# Side-chain requirements of a nanobody designed against HypA

The target is HypA, a bacterial maturation factor that helps deliver nickel to hydrogenases. The site comprises one face of its N-terminal helix, an adjacent β-strand and a nearby loop. All structures and effects on binding described here are computed rather than measured.

Target sequence: MHEVGITRSIIEIAERSARDQGASKILSVTVEIGALSGVMAEAVEFCFEACSCGTFLEGATLIIEQIAGRGRCRECGTEAAIDTFTFACPACGEFALDRLQGDELRIREMEID

Starting nanobody: QVQLQESGGGLVQPGGSLRLSCAASGDIDSNYAMGWYRQAPGHQRELVAVKTSDGIATYTESVKGRFTISRDNARKMVYLQMNSLKPEDTAVYYCNAILYINRIWLDSDAAYWGQGTQVTVSS

Predicted starting complex, target first:
């Protein structure tokens, strides 16, 4: 499952950051996952306990903030909610949507101690 | 640990050019994206340019076509070539390095930062 790889990478980044700060235990990690990122938040949550075993994140709280997809039409200027299946502007029908958000994949914060 | 040192700032007339340099030392490797931010007095620090370890360069809109970010991984250097400078580009420019693994970014508040170098563009 490709989210296992994502989950392990989250853990690697978090451990590197904690180690650079002189810590060996992480209490929580907050991750933003965009709806358009191709990463399923529920799958990351499912993998986290197993992937974190034996790491600085063992027993830590994983907090996922999901970021909705939004787009703006270059032709009519309409902003709209979009998902991975939204190709045409819902207002004017043109294939001219630019993504404003929804591609996020980042660690926003960590609680160390 | 990563340490960053900027150089190359200065005073320049509108339309002029500067090249900023940032020397990185410590445990920097291909798992870091490196970039430049700037902060004018009374304004929030803003992204100028970033270059990922896999070679993707991203620029804020106001500098596209005028600024070029480049990296020399062997020398642990990142550069910002700034052409066609405008008074609006006046700011302290900061080099940064941030962990970037498998498309995942560490939040910029956890990034390593240089001390900054002043760029002043005056008519």
């Amino acid at each position: 499952m490709h989210e296992v790889g994502i989950t392990r990478s989250i853990i690697e980044i978090a451990e590197r950051s904690a180690r650079d700060q002189g810590a060996s235990k992480i209490l929580s990690v907050t991750v933003e996952i965009g709806a358009l990122s191709g990463v399923m938040a529920e799958a990351v949550e499912f993998c986290f306990e197993a992937c974190s075993c034996g790491t600085f994140l063992e027993g830590a709280t994983l907090i996922i903030e999901q970021i909705a997809g939004r787009g703006r039409c270059r032709e009519c200027g309409t902003e709209a909610a979009i998902d991975t299946f939204t190709f045409a502007c819902p207002a004017c029908g043109e294939f001219a949507l630019d993504r404003l958000q929804g591609d996020e994949l980042r660690i926003r914060e960590m609680e160390i101690d | 640990q990563v340490q960053l040192q900027e150089s190359g700032g200065g005073l320049v007339q509108p339309g002029g050019s500067l090249r900023l340099s940032c020397a990185a030392s410590g445990d920097i490797d291909s798992n870091y994206a490196m970039g430049w931010y700037r902060q004018a007095p009374g304004h929030q620090r803003e992204l100028v340019a970033v270059k990922t370890s896999d070679g993707i360069a991203t620029y804020t809109e106001s500098v596209k076509g005028r600024f070029t970010i480049s990296r020399d991984n062997a020398r642990k250097m990142v550069y910002l070539q700034m052409n066609s400078l405008k008074p609006e580009d006046t700011a302290v420019y900061y080099c940064n390095a941030i962990l970037y693994i498998n498309r995942i970014w560490l939040d910029s508040d956890a990034a390593y930062w240089g001390q900054g170098t002043q760029v002043t563009v005056s008519s």

Numbering is sequential along each chain, not by an antibody scheme. Target residues are labelled as such; all others belong to the nanobody.

Initially, CDR3 supplies most contacts. L99, I101, I104 and L106 surround target I13, while W105 and D107 pair with the backbone of the target strand. In CDR1, D29 and N31 meet target R16.

## Trial 1: L99D+R103F

With L99D+R103F, predicted affinity falls far below that of the starting design. Originally, L99 rests against target I13 and R16, while R103 hydrogen-bonds to the backbone of target S37 and touches target L105. The variant cannot be placed reliably, so its contacts are unknown. Burying aspartate and losing a hydrogen bond are both plausible costs.

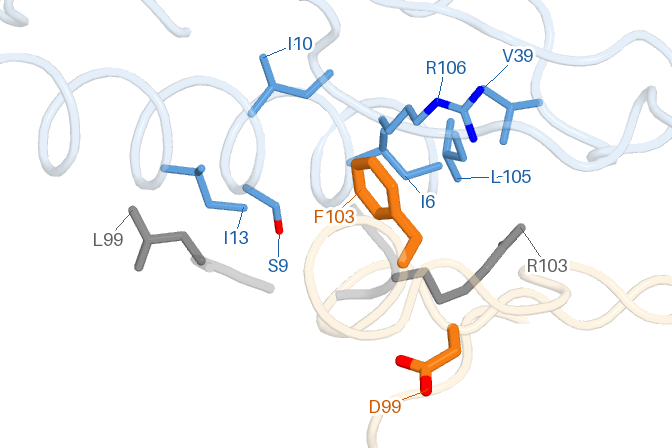
L99D+R103F near target I6, I13 and L105, with old side chains gray, new ones orange and target residues blue. Throughout, dashed lines are the polar contacts of just the one model drawn; a bond that most other predictions lack is treated as absent in the text.

## Trial 2: L106Q

L106Q is computed to be strongly unfavorable. The leucine spans target I13 and I107, linking helix and strand, and glutamine yields no dependable complex. This nonpolar surface probably cannot repay an amide for shedding its water.

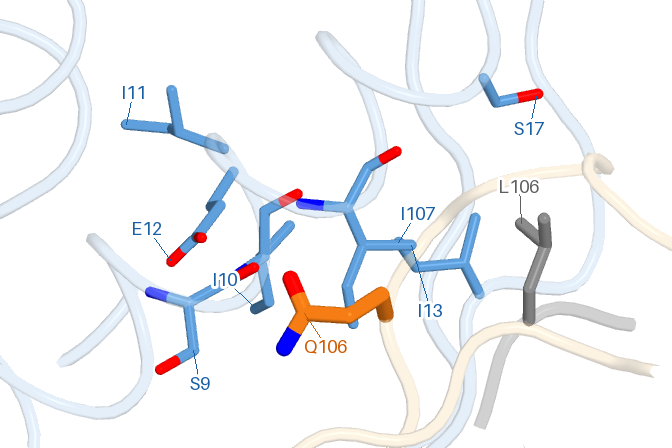
L106Q, overlaid on the earlier design's pose, with target I10, I13 and I107.

## Trial 3: L106W+D107L

L106W+D107L makes the modelled interaction much weaker, leaving its geometry uncertain. Tryptophan may be too bulky for the space by target I13 and I107. Leucine at 107 could in principle keep the backbone pairing, but it removes a negative charge beside target R108. Either mutation could be responsible.

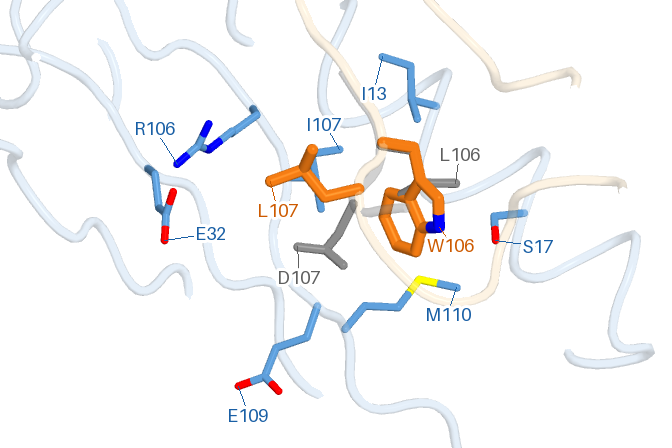
L106W+D107L with target I13, R106 and I107.

## Trial 4: I104A

Predicted affinity falls sharply with I104A. The isoleucine lies between target helix residues I6, S9, I10 and I13 and target strand residues L105 and R106. No credible arrangement emerges with alanine, whose methyl group presumably fills too little of this groove.

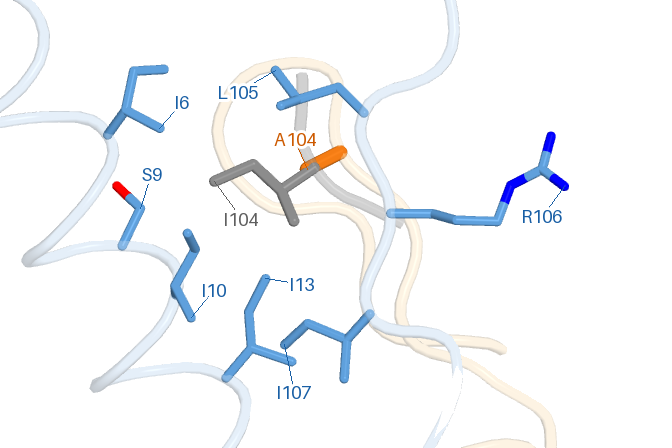
I104A, superimposed on the earlier design's pose, among target I6, I10, I13 and L105.

## Trial 5: I101H

I101H is computed to be highly unfavorable. Isoleucine lies along target E12 and I13, whereas the histidine variant has no well-defined placement. A rigid ring may fit poorly against this part of the helix.

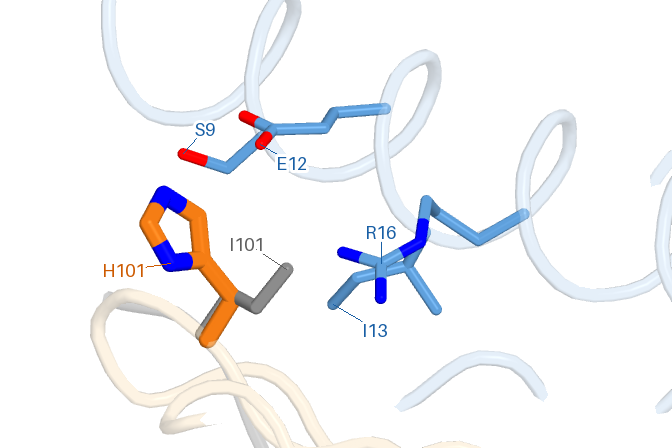
I101H beside target S9, E12, I13 and R16.

## Trial 6: L106P+Y112D

After L106P+Y112D, the modelled interaction gets far weaker, and no reliable contacts can be assigned. Proline removes the leucine from target I13 and I107 and may distort the neighboring strand pairing. Aspartate replaces a tyrosine that hydrogen-bonds to target D20, possibly adding repulsion.

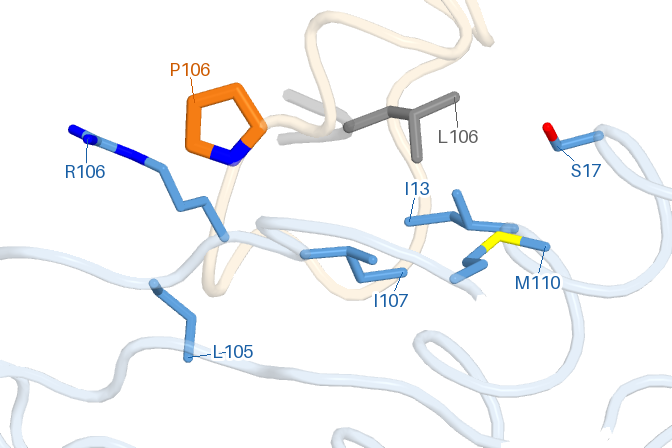
L106P, laid over the earlier design's pose, near target I13, L105 and I107.

## Trial 7: D29S+L99R

D29S+L99R brings a large fall in predicted affinity. Target R16 previously forms a salt bridge with D29 and touches L99. Although the new geometry is unresolved, removing an acid and adding a base near that arginine both seem electrostatically costly.

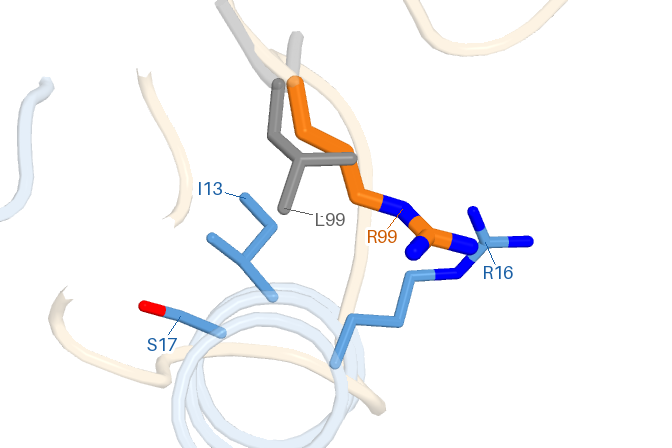
L99R, overlaid on the earlier design's pose, with target I13, R16 and S17.

## Trial 8: N31Y+R103I

N31Y+R103I is computed to be very unfavorable, so the starting design remains the running best. Tyrosine adds bulk where N31 meets target R16, and isoleucine cannot reproduce the arginine's hydrogen bond to target S37. Without a trustworthy complex, both explanations remain tentative.

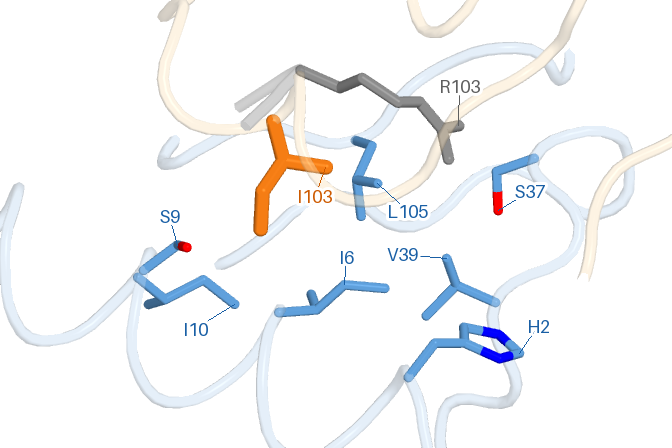
R103I with target I6, S37, V39 and L105.

## Trial 9: Y32F+I104V

With Y32F+I104V, predicted affinity rises, and the variant becomes the running best. Y32 only grazes target R16 and D20, whereas F32 settles against that arginine, which N31 no longer contacts. V104 keeps target I6, I10, I13 and L105 but gives up target S9 and R106, and I101 now reaches target S9.

Valine thus preserves the hydrophobic contacts in the groove, which may explain why it is tolerated when alanine is not. The gain cannot be assigned to either mutation alone.

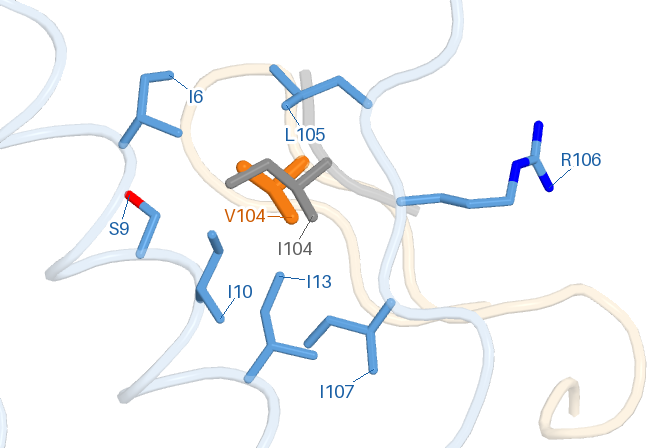
I104V among target I6, I10, I13 and L105.

## Trial 10: A110L

A110L makes the modelled interaction stronger and is carried forward. Neither side chain at this CDR3 position contacts the target steadily, so direct contacts do not explain the result. Elsewhere, Q1 gains a hydrogen bond to the backbone of target D20, and D107 gains packing and a salt bridge with target R106. Leucine may act indirectly, by adjusting how the loop sits.

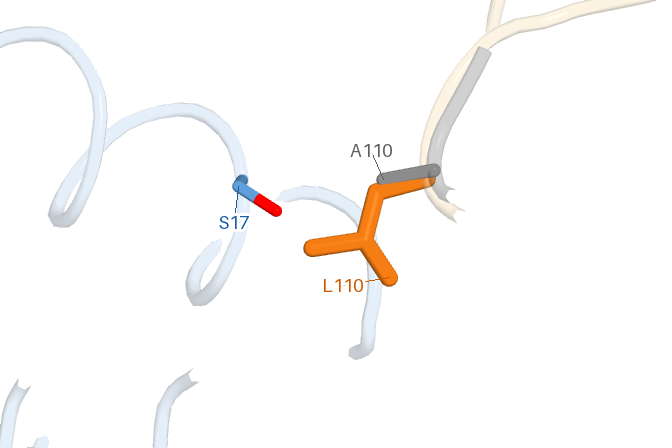
A110L with target S17.

## Trial 11: I98Q+R103G

Under I98Q+R103G, predicted affinity falls steeply, and the nanobody's position becomes uncertain. I98 in CDR3 has no lasting target contact but might support the loop. Glycine removes the side chain that reaches target S37 and L105, and may also loosen the backbone.

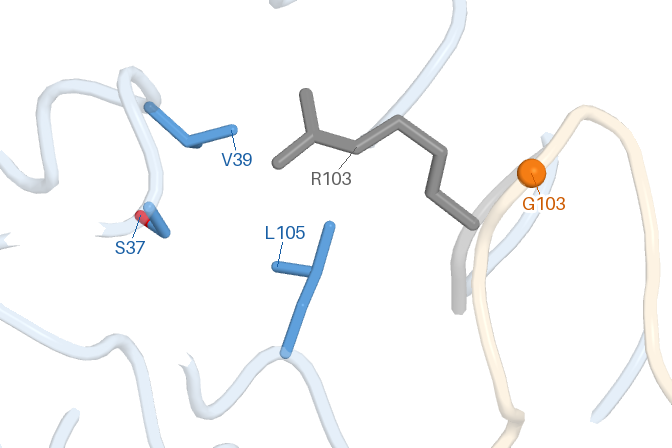
R103G, superimposed on the earlier design's pose, near target S37, V39 and L105.

## Trial 12: S30L+I101L

S30L+I101L leaves predicted affinity essentially unchanged and is not retained. Position 30 in CDR1 makes no steady target contact before or after, and L101 touches target S9, E12 and I13 just as isoleucine does. L99 gains contact with target S17 and N102 a hydrogen bond to target S9, while D107 loses its packing against target R106. Exchanging similar aliphatic side chains appears to matter little here.

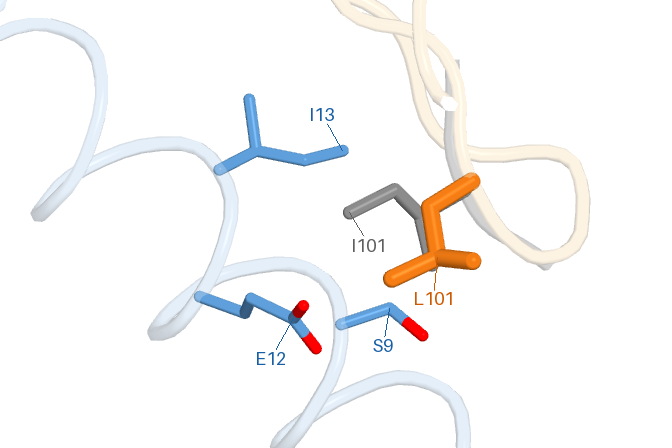
I101L beside target S9, E12 and I13.

## Trial 13: S30L+I101Q

S30L+I101Q is computed to be favorable, and both mutations enter the running best. Q101 still lies against target S9 and I13 but adds hydrogen bonds to target S9 and E12, while L30 has no steady partner. L99 gains target S17, V104 gains target I107, and N102 hydrogen-bonds to target S9. The bond from Q1 to target D20 is lost, as is a salt bridge from D107 to target R108.

This variant differs from the preceding one only at 101, which isolates the advantage of glutamine over leucine. Its flexible stem probably covers target I13 while its amide satisfies the polar neighbors.

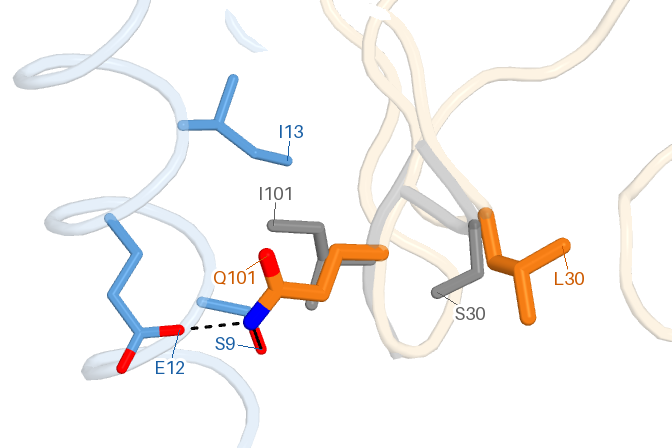
S30L+I101Q with target S9, E12 and I13.

## Trial 14: D27W

The modelled interaction gets weaker with D27W. In CDR1, D27 forms a salt bridge with target R16, though it also sits near the like-charged target D20. Tryptophan keeps a backbone hydrogen bond to target R16, rests against both residues and hydrogen-bonds to target D20. These additions apparently fail to compensate for the lost charge pair.

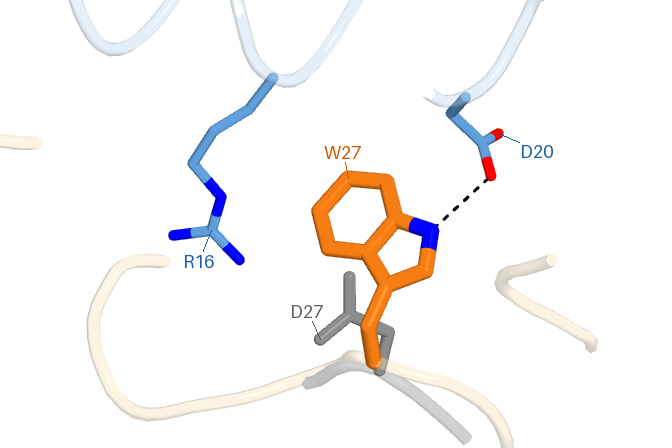
D27W beside target R16 and D20.

## Trial 15: R103L+Y112N

R103L+Y112N is computed to be strongly unfavorable and gives no convincing complex. Leucine cannot donate the arginine's hydrogen bond to target S37, and asparagine may be too short to reach target D20 as tyrosine does. Their individual costs are unknown.

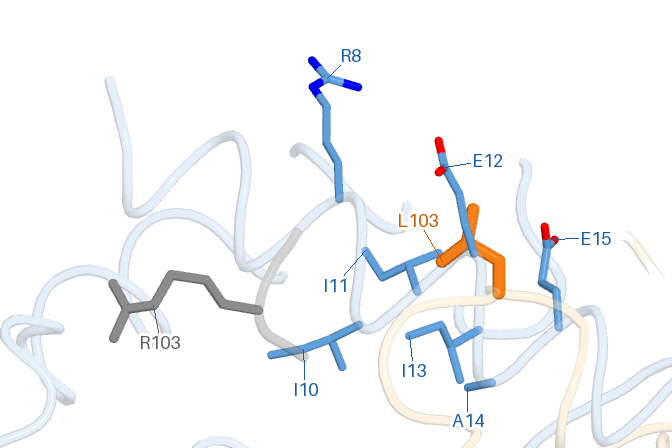
R103L, laid over the earlier design's pose, with target I10, E12 and I13.

## Trial 16: L110Q+Y112I

For L110Q+Y112I, predicted affinity falls by a wide margin, and the new contacts cannot be determined. L110 only brushes target S17 and Q21, but glutamine could undo its indirect benefit. Isoleucine lacks the hydroxyl that Y112 offers target D20.

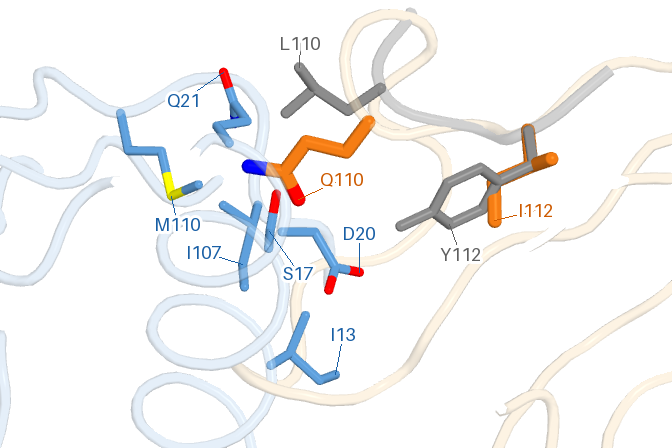
L110Q+Y112I, overlaid on the earlier design's pose, near target S17, D20 and Q21.

## Trial 17: L99G+W105T

L99G+W105T leaves the modelled interaction much weaker, with no settled binding geometry. Glycine removes the side chain covering target I13, R16 and S17. Threonine could retain the backbone bonds of W105 to target L105 and I107, but offers less surface to target R106. Either loss may contribute.

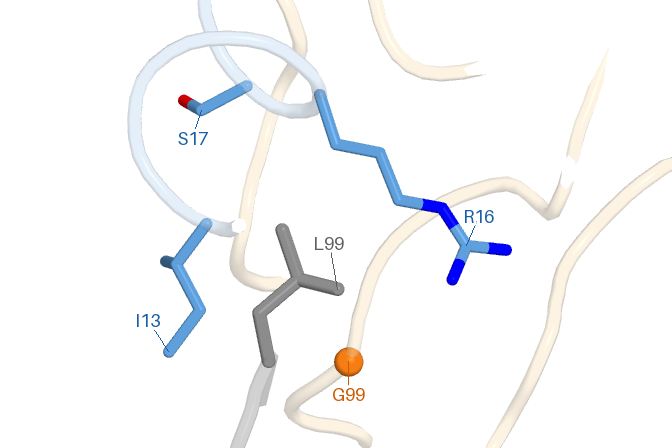
L99G, superimposed on the earlier design's pose, with target I13, R16 and S17.

## S30L+Y32F+I101Q+I104V+A110L

The overall best design comes from trial 13 and carries these five mutations. Its predicted affinity is far above that of the start, and its interface is modelled with confidence.

Final nanobody: QVQLQESGGGLVQPGGSLRLSCAASGDIDLNFAMGWYRQAPGHQRELVAVKTSDGIATYTESVKGRFTISRDNARKMVYLQMNSLKPEDTAVYYCNAILYQNRVWLDSDLAYWGQGTQVTVSS

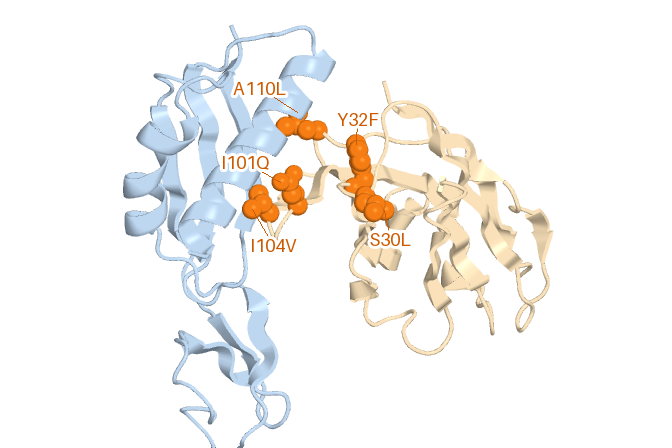
The final complex, with HypA pale blue, the nanobody pale orange and side chains that differ from the start as orange spheres.

The predictions favor a CDR3 that pairs with the target strand through the backbones of W105 and D107 while surrounding target I13 with aliphatic side chains. Position 104 suits valine or isoleucine, and 106 suits leucine. Leucine also appears suitable at 99, although it is only replaced alongside other mutations.

Around this core, the predictions favor polar complementarity: glutamine at 101 for target S9 and E12, and aspartate at 27 for target R16. The best design also sets D29 and F32 against target R16, D107 against target R106, and N102 against target G5 and S9. R103 and Y112 seem worth keeping for their hydrogen bonds to target S37 and D20, though that evidence comes from paired mutations. Leucine at 110 is favored despite little direct contact.

The changes to avoid, on these predictions, are shrinking 104 to alanine, making 106 polar, placing histidine at 101 and trading the salt bridge at 27 for aromatic bulk. Charge or glycine at 99, and tryptophan or proline at 106, are also suspect.